# Designing a minibinder for a sortilin N-terminal domain-containing protein

The target, a sortilin N-terminal domain-containing protein from Entotheonella, has this sequence: MAVAGSSSKRVWASTARDLFTSVDMGETWESLDIKANWPLPYARGIAVKADNPNVLFAGCGETTTGENGHILRTTDFGVTWDTLPLPVPPNATIWGFATHAANADRILAFSLFGEVYSSEDAGESWRKIEREFGEIRAIAWLPN

The starting design is a 66-residue minibinder: DYVLVNLYVEDEDNNTTTVDVPGFDDDADGQRRTVDATVGSDRFVIRLRVEDGELRITVEEVDPSN

Folding the sequences together gives this model.
Amino acid sequence: MAVAGSSSKRVWASTARDLFTSVDMGETWESLDIKANWPLPYARGIAVKADNPNVLFAGCGETTTGENGHILRTTDFGVTWDTLPLPVPPNATIWGFATHAANADRILAFSLFGEVYSSEDAGESWRKIEREFGEIRAIAWLPN
Amino acid sequence: DYVLVNLYVEDEDNNTTTVDVPGFDDDADGQRRTVDATVGSDRFVIRLRVEDGELRITVEEVDPSN
Repeated sequence: MAVAGSSSKRVWASTARDLFTSVDMGETWESLDIKANWPLPYARGIAVKADNPNVLFAGCGETTTGENGHILRTTDFGVTWDTLPLPVPPNATIWGFATHAANADRILAFSLFGEVYSSEDAGESWRKIEREFGEIRAIAWLPN
Repeated sequence: DYVLVNLYVEDEDNNTTTVDVPGFDDDADGQRRTVDATVGSDRFVIRLRVEDGELRITVEEVDPSN
């Protein structure tokens, strides 16, 4: 009987075909079959909640740019995913997120077209930042 | 085409990093790419290759210099 205690390392690979995950550094891969299971078939940004490794956020779209986007959240380490309601639909693929250990419940998300969404409750509700920024490929926030 | 790899390490900070591999055609047999990544203080080498029409991705942790 193996004693639990090995450090978890996880790899997520997004390709044009699917989103895959590996817990053995790429020796084996499991497909999430997102073309069948997600509202849009191309996964982009993935972020882990700073204080809970079972909670992840993922962004999707039709393609790299897309015309639509969705934010999904898992609370069971990717076994099931929920599409989170947004107050204003994104007009491009959700490319990424910003998280920080100083406030694990604050999540920022952005689309490629500079639409930025903010949650203060770990994704239970979102608001859209009223200003749209140009193309964004990465964001961050700092605790004060 | 386009491959994106996210690495997650469960440690006290639950660090992640994302590596884009633009221009990688996951259908082109024989294609290969090596990229470096750092997650927290841990360093990794990500190797991508297409063999027999299938994408293979492996990740190897690189020993720290001491």

The site centers on the target strand from K9 to T15, which pairs backbone to backbone with the binder's first strand. Around it lie the target's R17, R44, M25, W29, V48 and P53. All structures and outcomes here are predictions from a structural model and have not been measured. Each step makes its substitutions in the binder, starting from the best design so far.

## The acidic loop and the paired strand

What does D26E do? It is expected to enhance affinity, and it is carried forward. Binder D26 forms a salt bridge with target R17. The longer glutamate keeps it, packs against target T15 and R17, and hydrogen-bonds to T15 and the A16 backbone. The extra reach probably explains the gain.

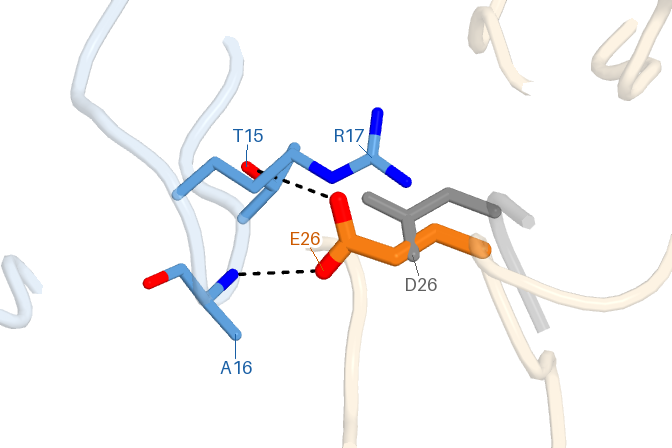
D26E beside target T15, A16 and R17, with the old side chain gray, the new one orange and target residues blue. The close-ups each come from a single predicted structure, whose polar contacts are dashed; only those that persist from model to model count as bonds in the text.

How do N6Y, Y8W and E61M fare together? Predicted affinity falls. The tyrosine adds contacts with target R44, G45 and I46, but the tryptophan stops packing on target R10, and the methionine gives up a salt bridge with target K9. The losses may outweigh the gains, though no substitution can be singled out.

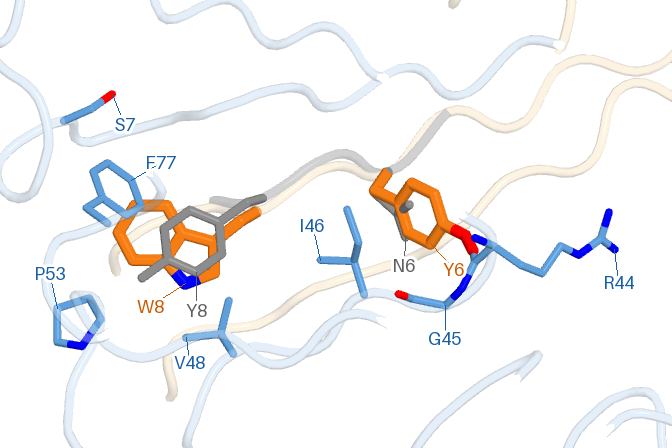
Y8W and N6Y among target residues including R44, I46, V48, P53 and F77.

What follows from L7F? The design is predicted to bind more weakly. Phenylalanine rests on target V11, as leucine does, but packing is lost elsewhere, including binder N6 against target W12. The larger ring may unsettle the strand.

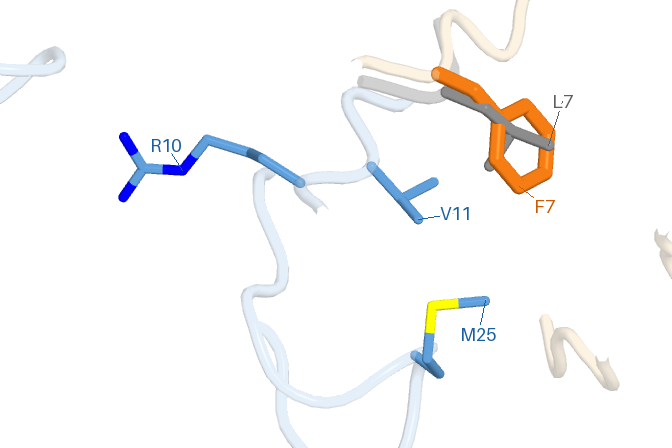
L7F with target R10, V11 and M25.

What about V3I, L7A and V9T? Together they are expected to reduce affinity sharply, and the model cannot place the binder reliably. The original side chains pack on target T15, V11 and K9, respectively. Shrinking one and making another polar may weaken the strand's hydrophobic contacts.

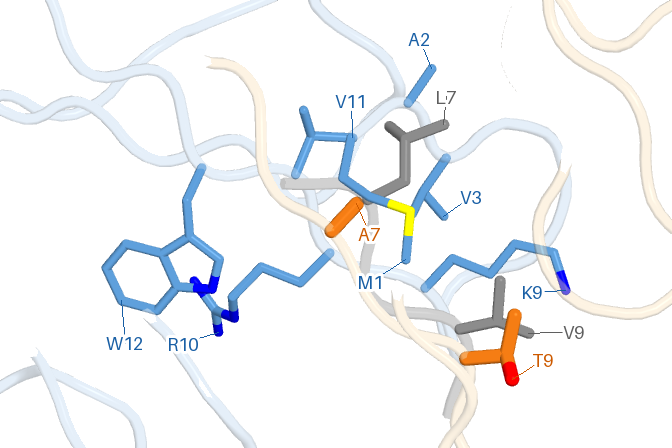
L7A and V9T near target K9, R10, V11 and W12.

What happens when L7F is combined with E10R and I57L? The set is predicted to impair binding. Phenylalanine now also touches target M25, and leucine preserves the contacts with target W29. Arginine leaves target S8, stays on P53 and reaches F77 and N54. These additions do not offset a decline also seen with L7F alone.

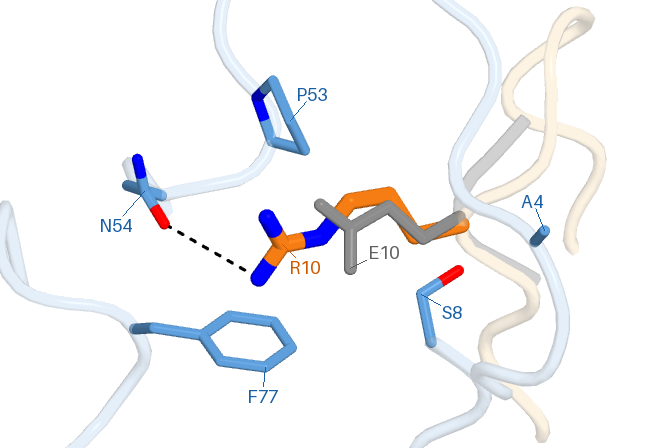
E10R near target S8, P53, N54 and F77.

How does L7N fare? Predicted affinity falls steeply, and no dependable complex emerges. Asparagine is close to leucine in size but polar, so it is probably a poor partner for the hydrophobic target V11.

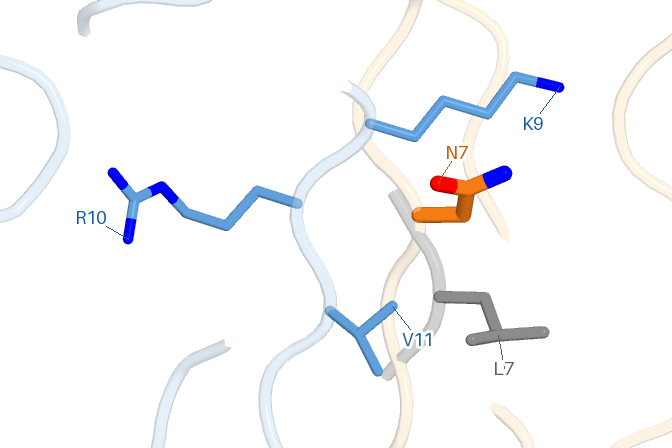
L7N beside target K9, R10 and V11.

What is the effect of E26Q? It is expected to hurt. Glutamine has the same length but no charge. The salt bridge to target R17 and the hydrogen bonds to T15 and A16 disappear, leaving only glancing contact. Reach apparently needs a negative charge to go with it.

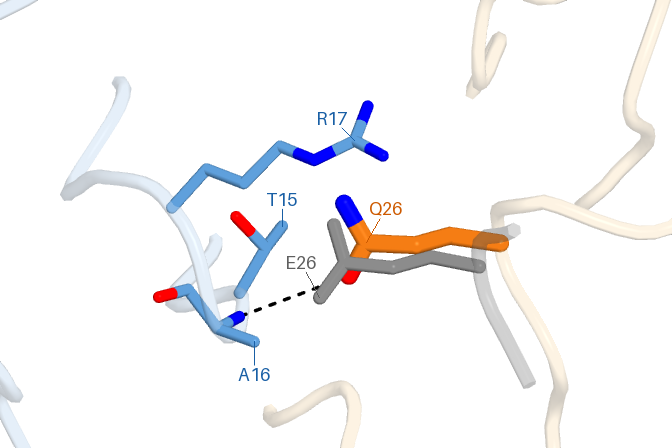
E26Q with target T15, A16 and R17.

And L7K with V9L? The pair is predicted to bind far more weakly, with no trustworthy placement on the target. Lysine puts a charge where leucine packs on target V11, and position 9, beside target K9, grows larger. Either could contribute, but the pattern at position 7 suggests a preference for a medium-sized hydrophobic side chain.

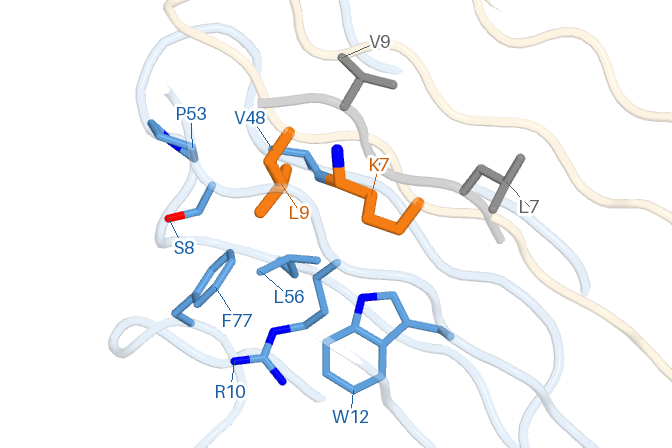
L7K and V9L with target residues including R10, W12, V48 and P53.

## The ends of the first strand

What do D1I, L4I and D27E do? Predicted affinity is about unchanged, so they are not kept. Position 1 loses its contact with target A16. Position 4 still pairs with target S14 and packs on R44, while position 27 retains its salt bridge to target R17.

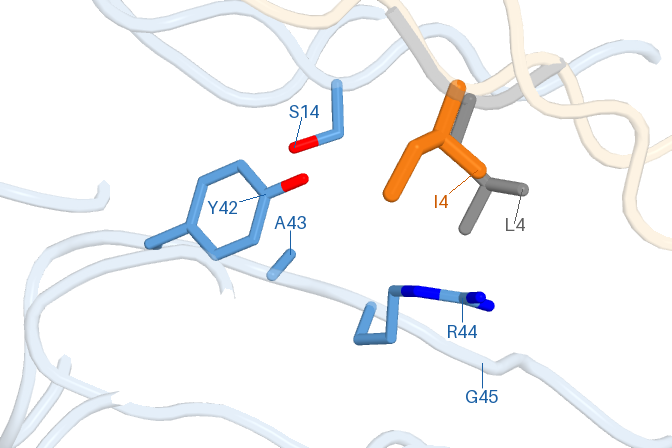
L4I near target S14, Y42, A43 and R44.

How does the binder respond to V3P, E12K and D42R? They are expected to enhance affinity greatly, and all are carried forward. Binder position 3 trades packing on target T15 for a backbone hydrogen bond to R44. Binder K12 pairs with the backbone of target S7, where E12 had no stable contact, and R42 grazes S7 instead of K9.

The binder also shifts: its Y8 now pairs with target W12 rather than R10, its L4 leaves target S14, and its Y2 reaches target T65 and W95. The new strand alignment may underlie the gain, but no single substitution can claim it.

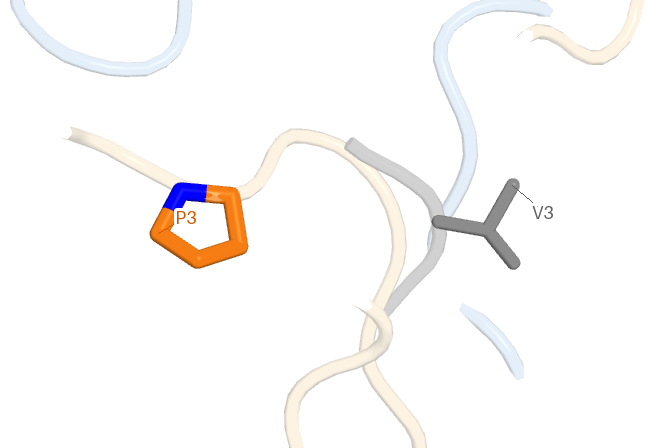
V3P with the earlier binder superimposed on the new model, and no target residue close enough to draw.

What comes of Y2F with E10L? Predicted affinity drops sharply. Binder Y2 packs on target W95 and nearby residues and hydrogen-bonds to E135, whereas phenylalanine touches only T64. Leucine contacts target F77 in place of glutamate's salt bridge to K9 and backbone pairing with K9 and R10. The binder shifts again, perhaps because both ends of the strand lose anchors.

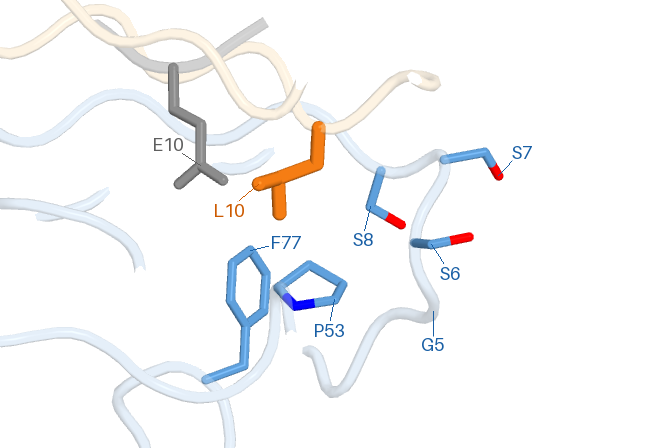
E10L near target S7, S8, P53 and F77, with the earlier binder superimposed on the new model.

What about Y2K with Y8I? This pair is predicted to improve binding and joins the best design so far. Lysine merely brushes target T64, so the tyrosine's contacts at position 2 appear dispensable. Isoleucine keeps the pairing with target W12 and the packing on W12 and I46, but loses A47 and V48.

Meanwhile, binder P3 settles on target A16 and Y42, and binder L4 makes a backbone hydrogen bond to target T64. This resettling may be the benefit, though the substitutions are not tested separately.

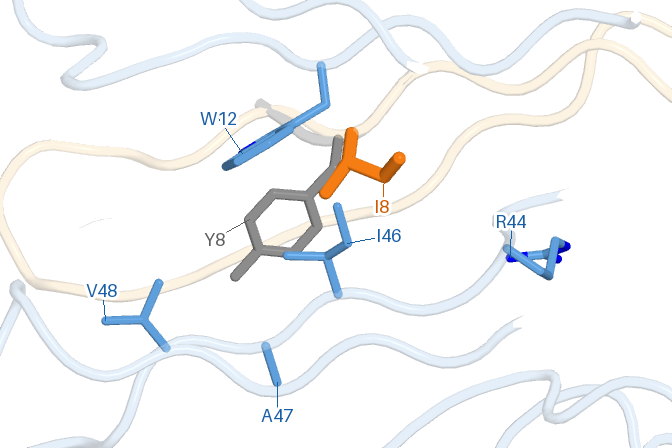
Y8I with target W12, R44, I46, A47 and V48.

## The surface from target Y42 to P53

How do L4N, N6A and E26N fare? They are expected to reduce affinity. Position 4 keeps its backbone hydrogen bonds but stops packing on target T64 and W95. Alanine loses the hydrogen bonds to target Y42 and the A43 backbone. Position 26 loses its salt bridge to target R17 and only skims T15. Any of these losses could matter.

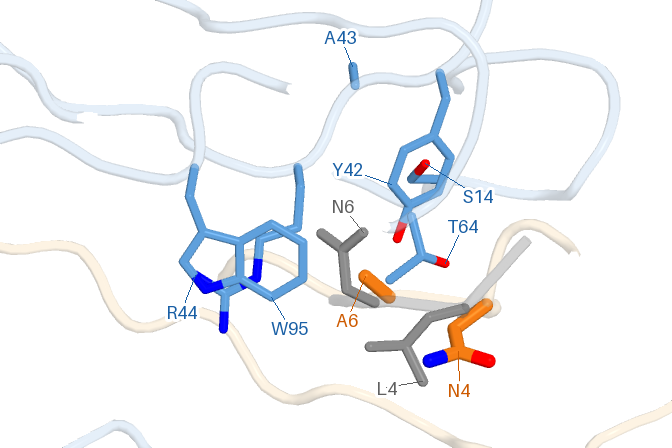
N6A and L4N near target S14, Y42, A43, T64 and W95.

What does N6D do by itself? The design is predicted to bind much more weakly. Aspartate gains a salt bridge with target R44 and keeps the bonds to S14 and Y42, but loses the one to the A43 backbone. Binder P3 and L4 also lose contacts with target Y42. Asparagine can donate a side-chain hydrogen bond and aspartate cannot, which may explain the difference.

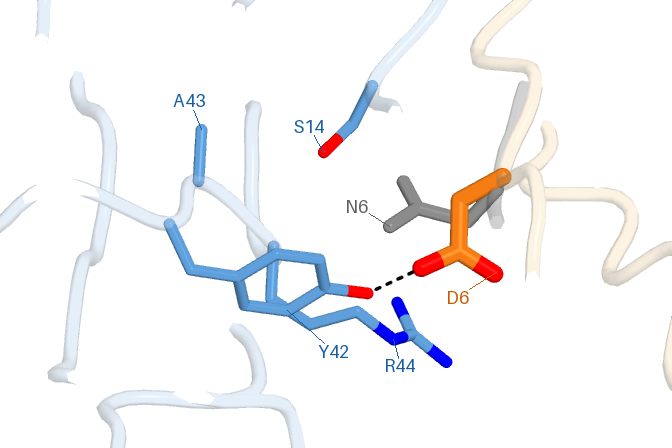
N6D with target S14, Y42, A43 and R44.

What is the effect of I8L? Predicted affinity falls. Leucine meets the same target residues, W12 and I46, so its own contacts do not explain the result. Farther along, binder P3 loses target Y42, and binder L4 loses its T64 hydrogen bond and W95 packing. Isoleucine's branching near the backbone may hold the strand in a better position.

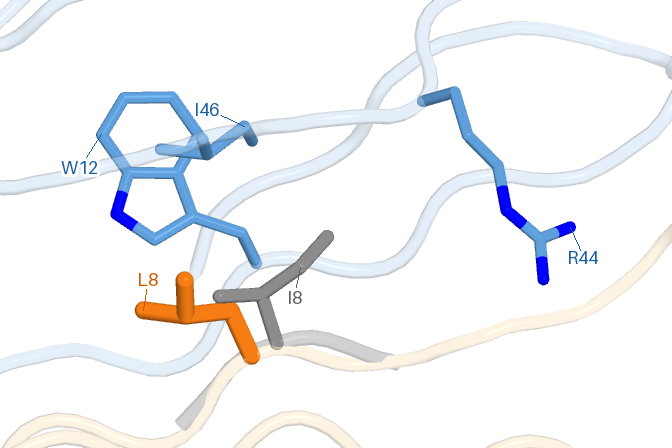
I8L beside target W12, R44 and I46.

How do N14F and G53Y fare? They are expected to hurt considerably. Phenylalanine keeps the packing on target V48 and P53 and adds S6 and A50, but cannot hydrogen-bond to the A50 backbone. Binder E10 loses its pairing with target K9 and its salt bridge to R10. Binder position 53 still only grazes target R17, although replacing a loop glycine could strain the fold.

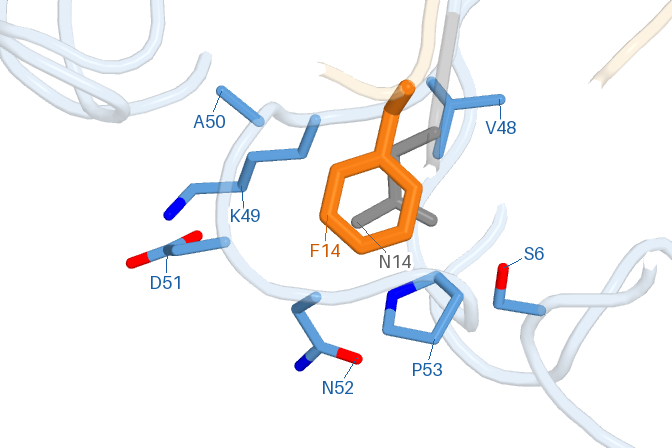
N14F near target S6, V48, A50 and P53.

## What this target wants

The best design overall carries Y2K, V3P, Y8I, E12K, D26E and D42R, and is predicted to bind far more tightly than the start: DKPLVNLIVEDKDNNTTTVDVPGFDEDADGQRRTVDATVGSRRFVIRLRVEDGELRITVEEVDPSN

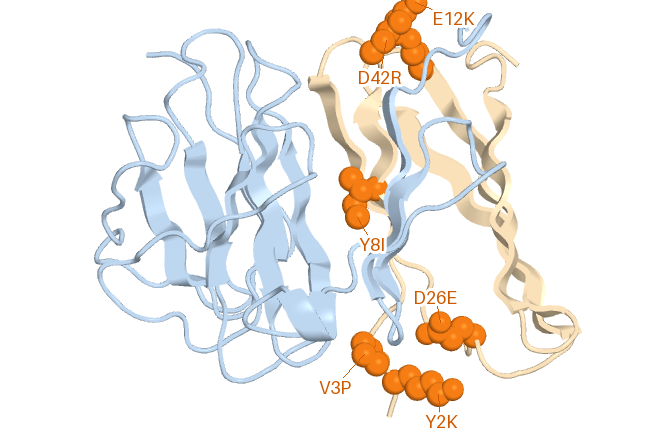
The whole final complex, with the target pale blue, the binder pale orange and side chains that differ from the start as orange spheres.

The predictions favor a binder strand paired along target S7 to S14. The clearest side-chain preferences are asparagine at binder position 6, bonding to target Y42 and A43; isoleucine at 8, against target W12 and I46; and glutamate at 26, reaching target T15, A16 and R17. Leucine is favored at 7, although its alternatives are tested only before the strand shifts.

Combined steps give weaker support for binder P3 on target Y42, L4 on target W95, E10 beside target R10, K12 with target S7 and N14 by target A50. Binder D20 and D27 add salt bridges to target R44 and R17, while binder F44, I57 and V59 cover target M25, W29 and V11.

The predictions argue against a polar or aromatic side chain at binder position 7, an acid at 6, leucine at 8 and loss of the charge at 26. An added salt bridge or extra packing is not expected to help if it displaces the contacts that hold the strand in place.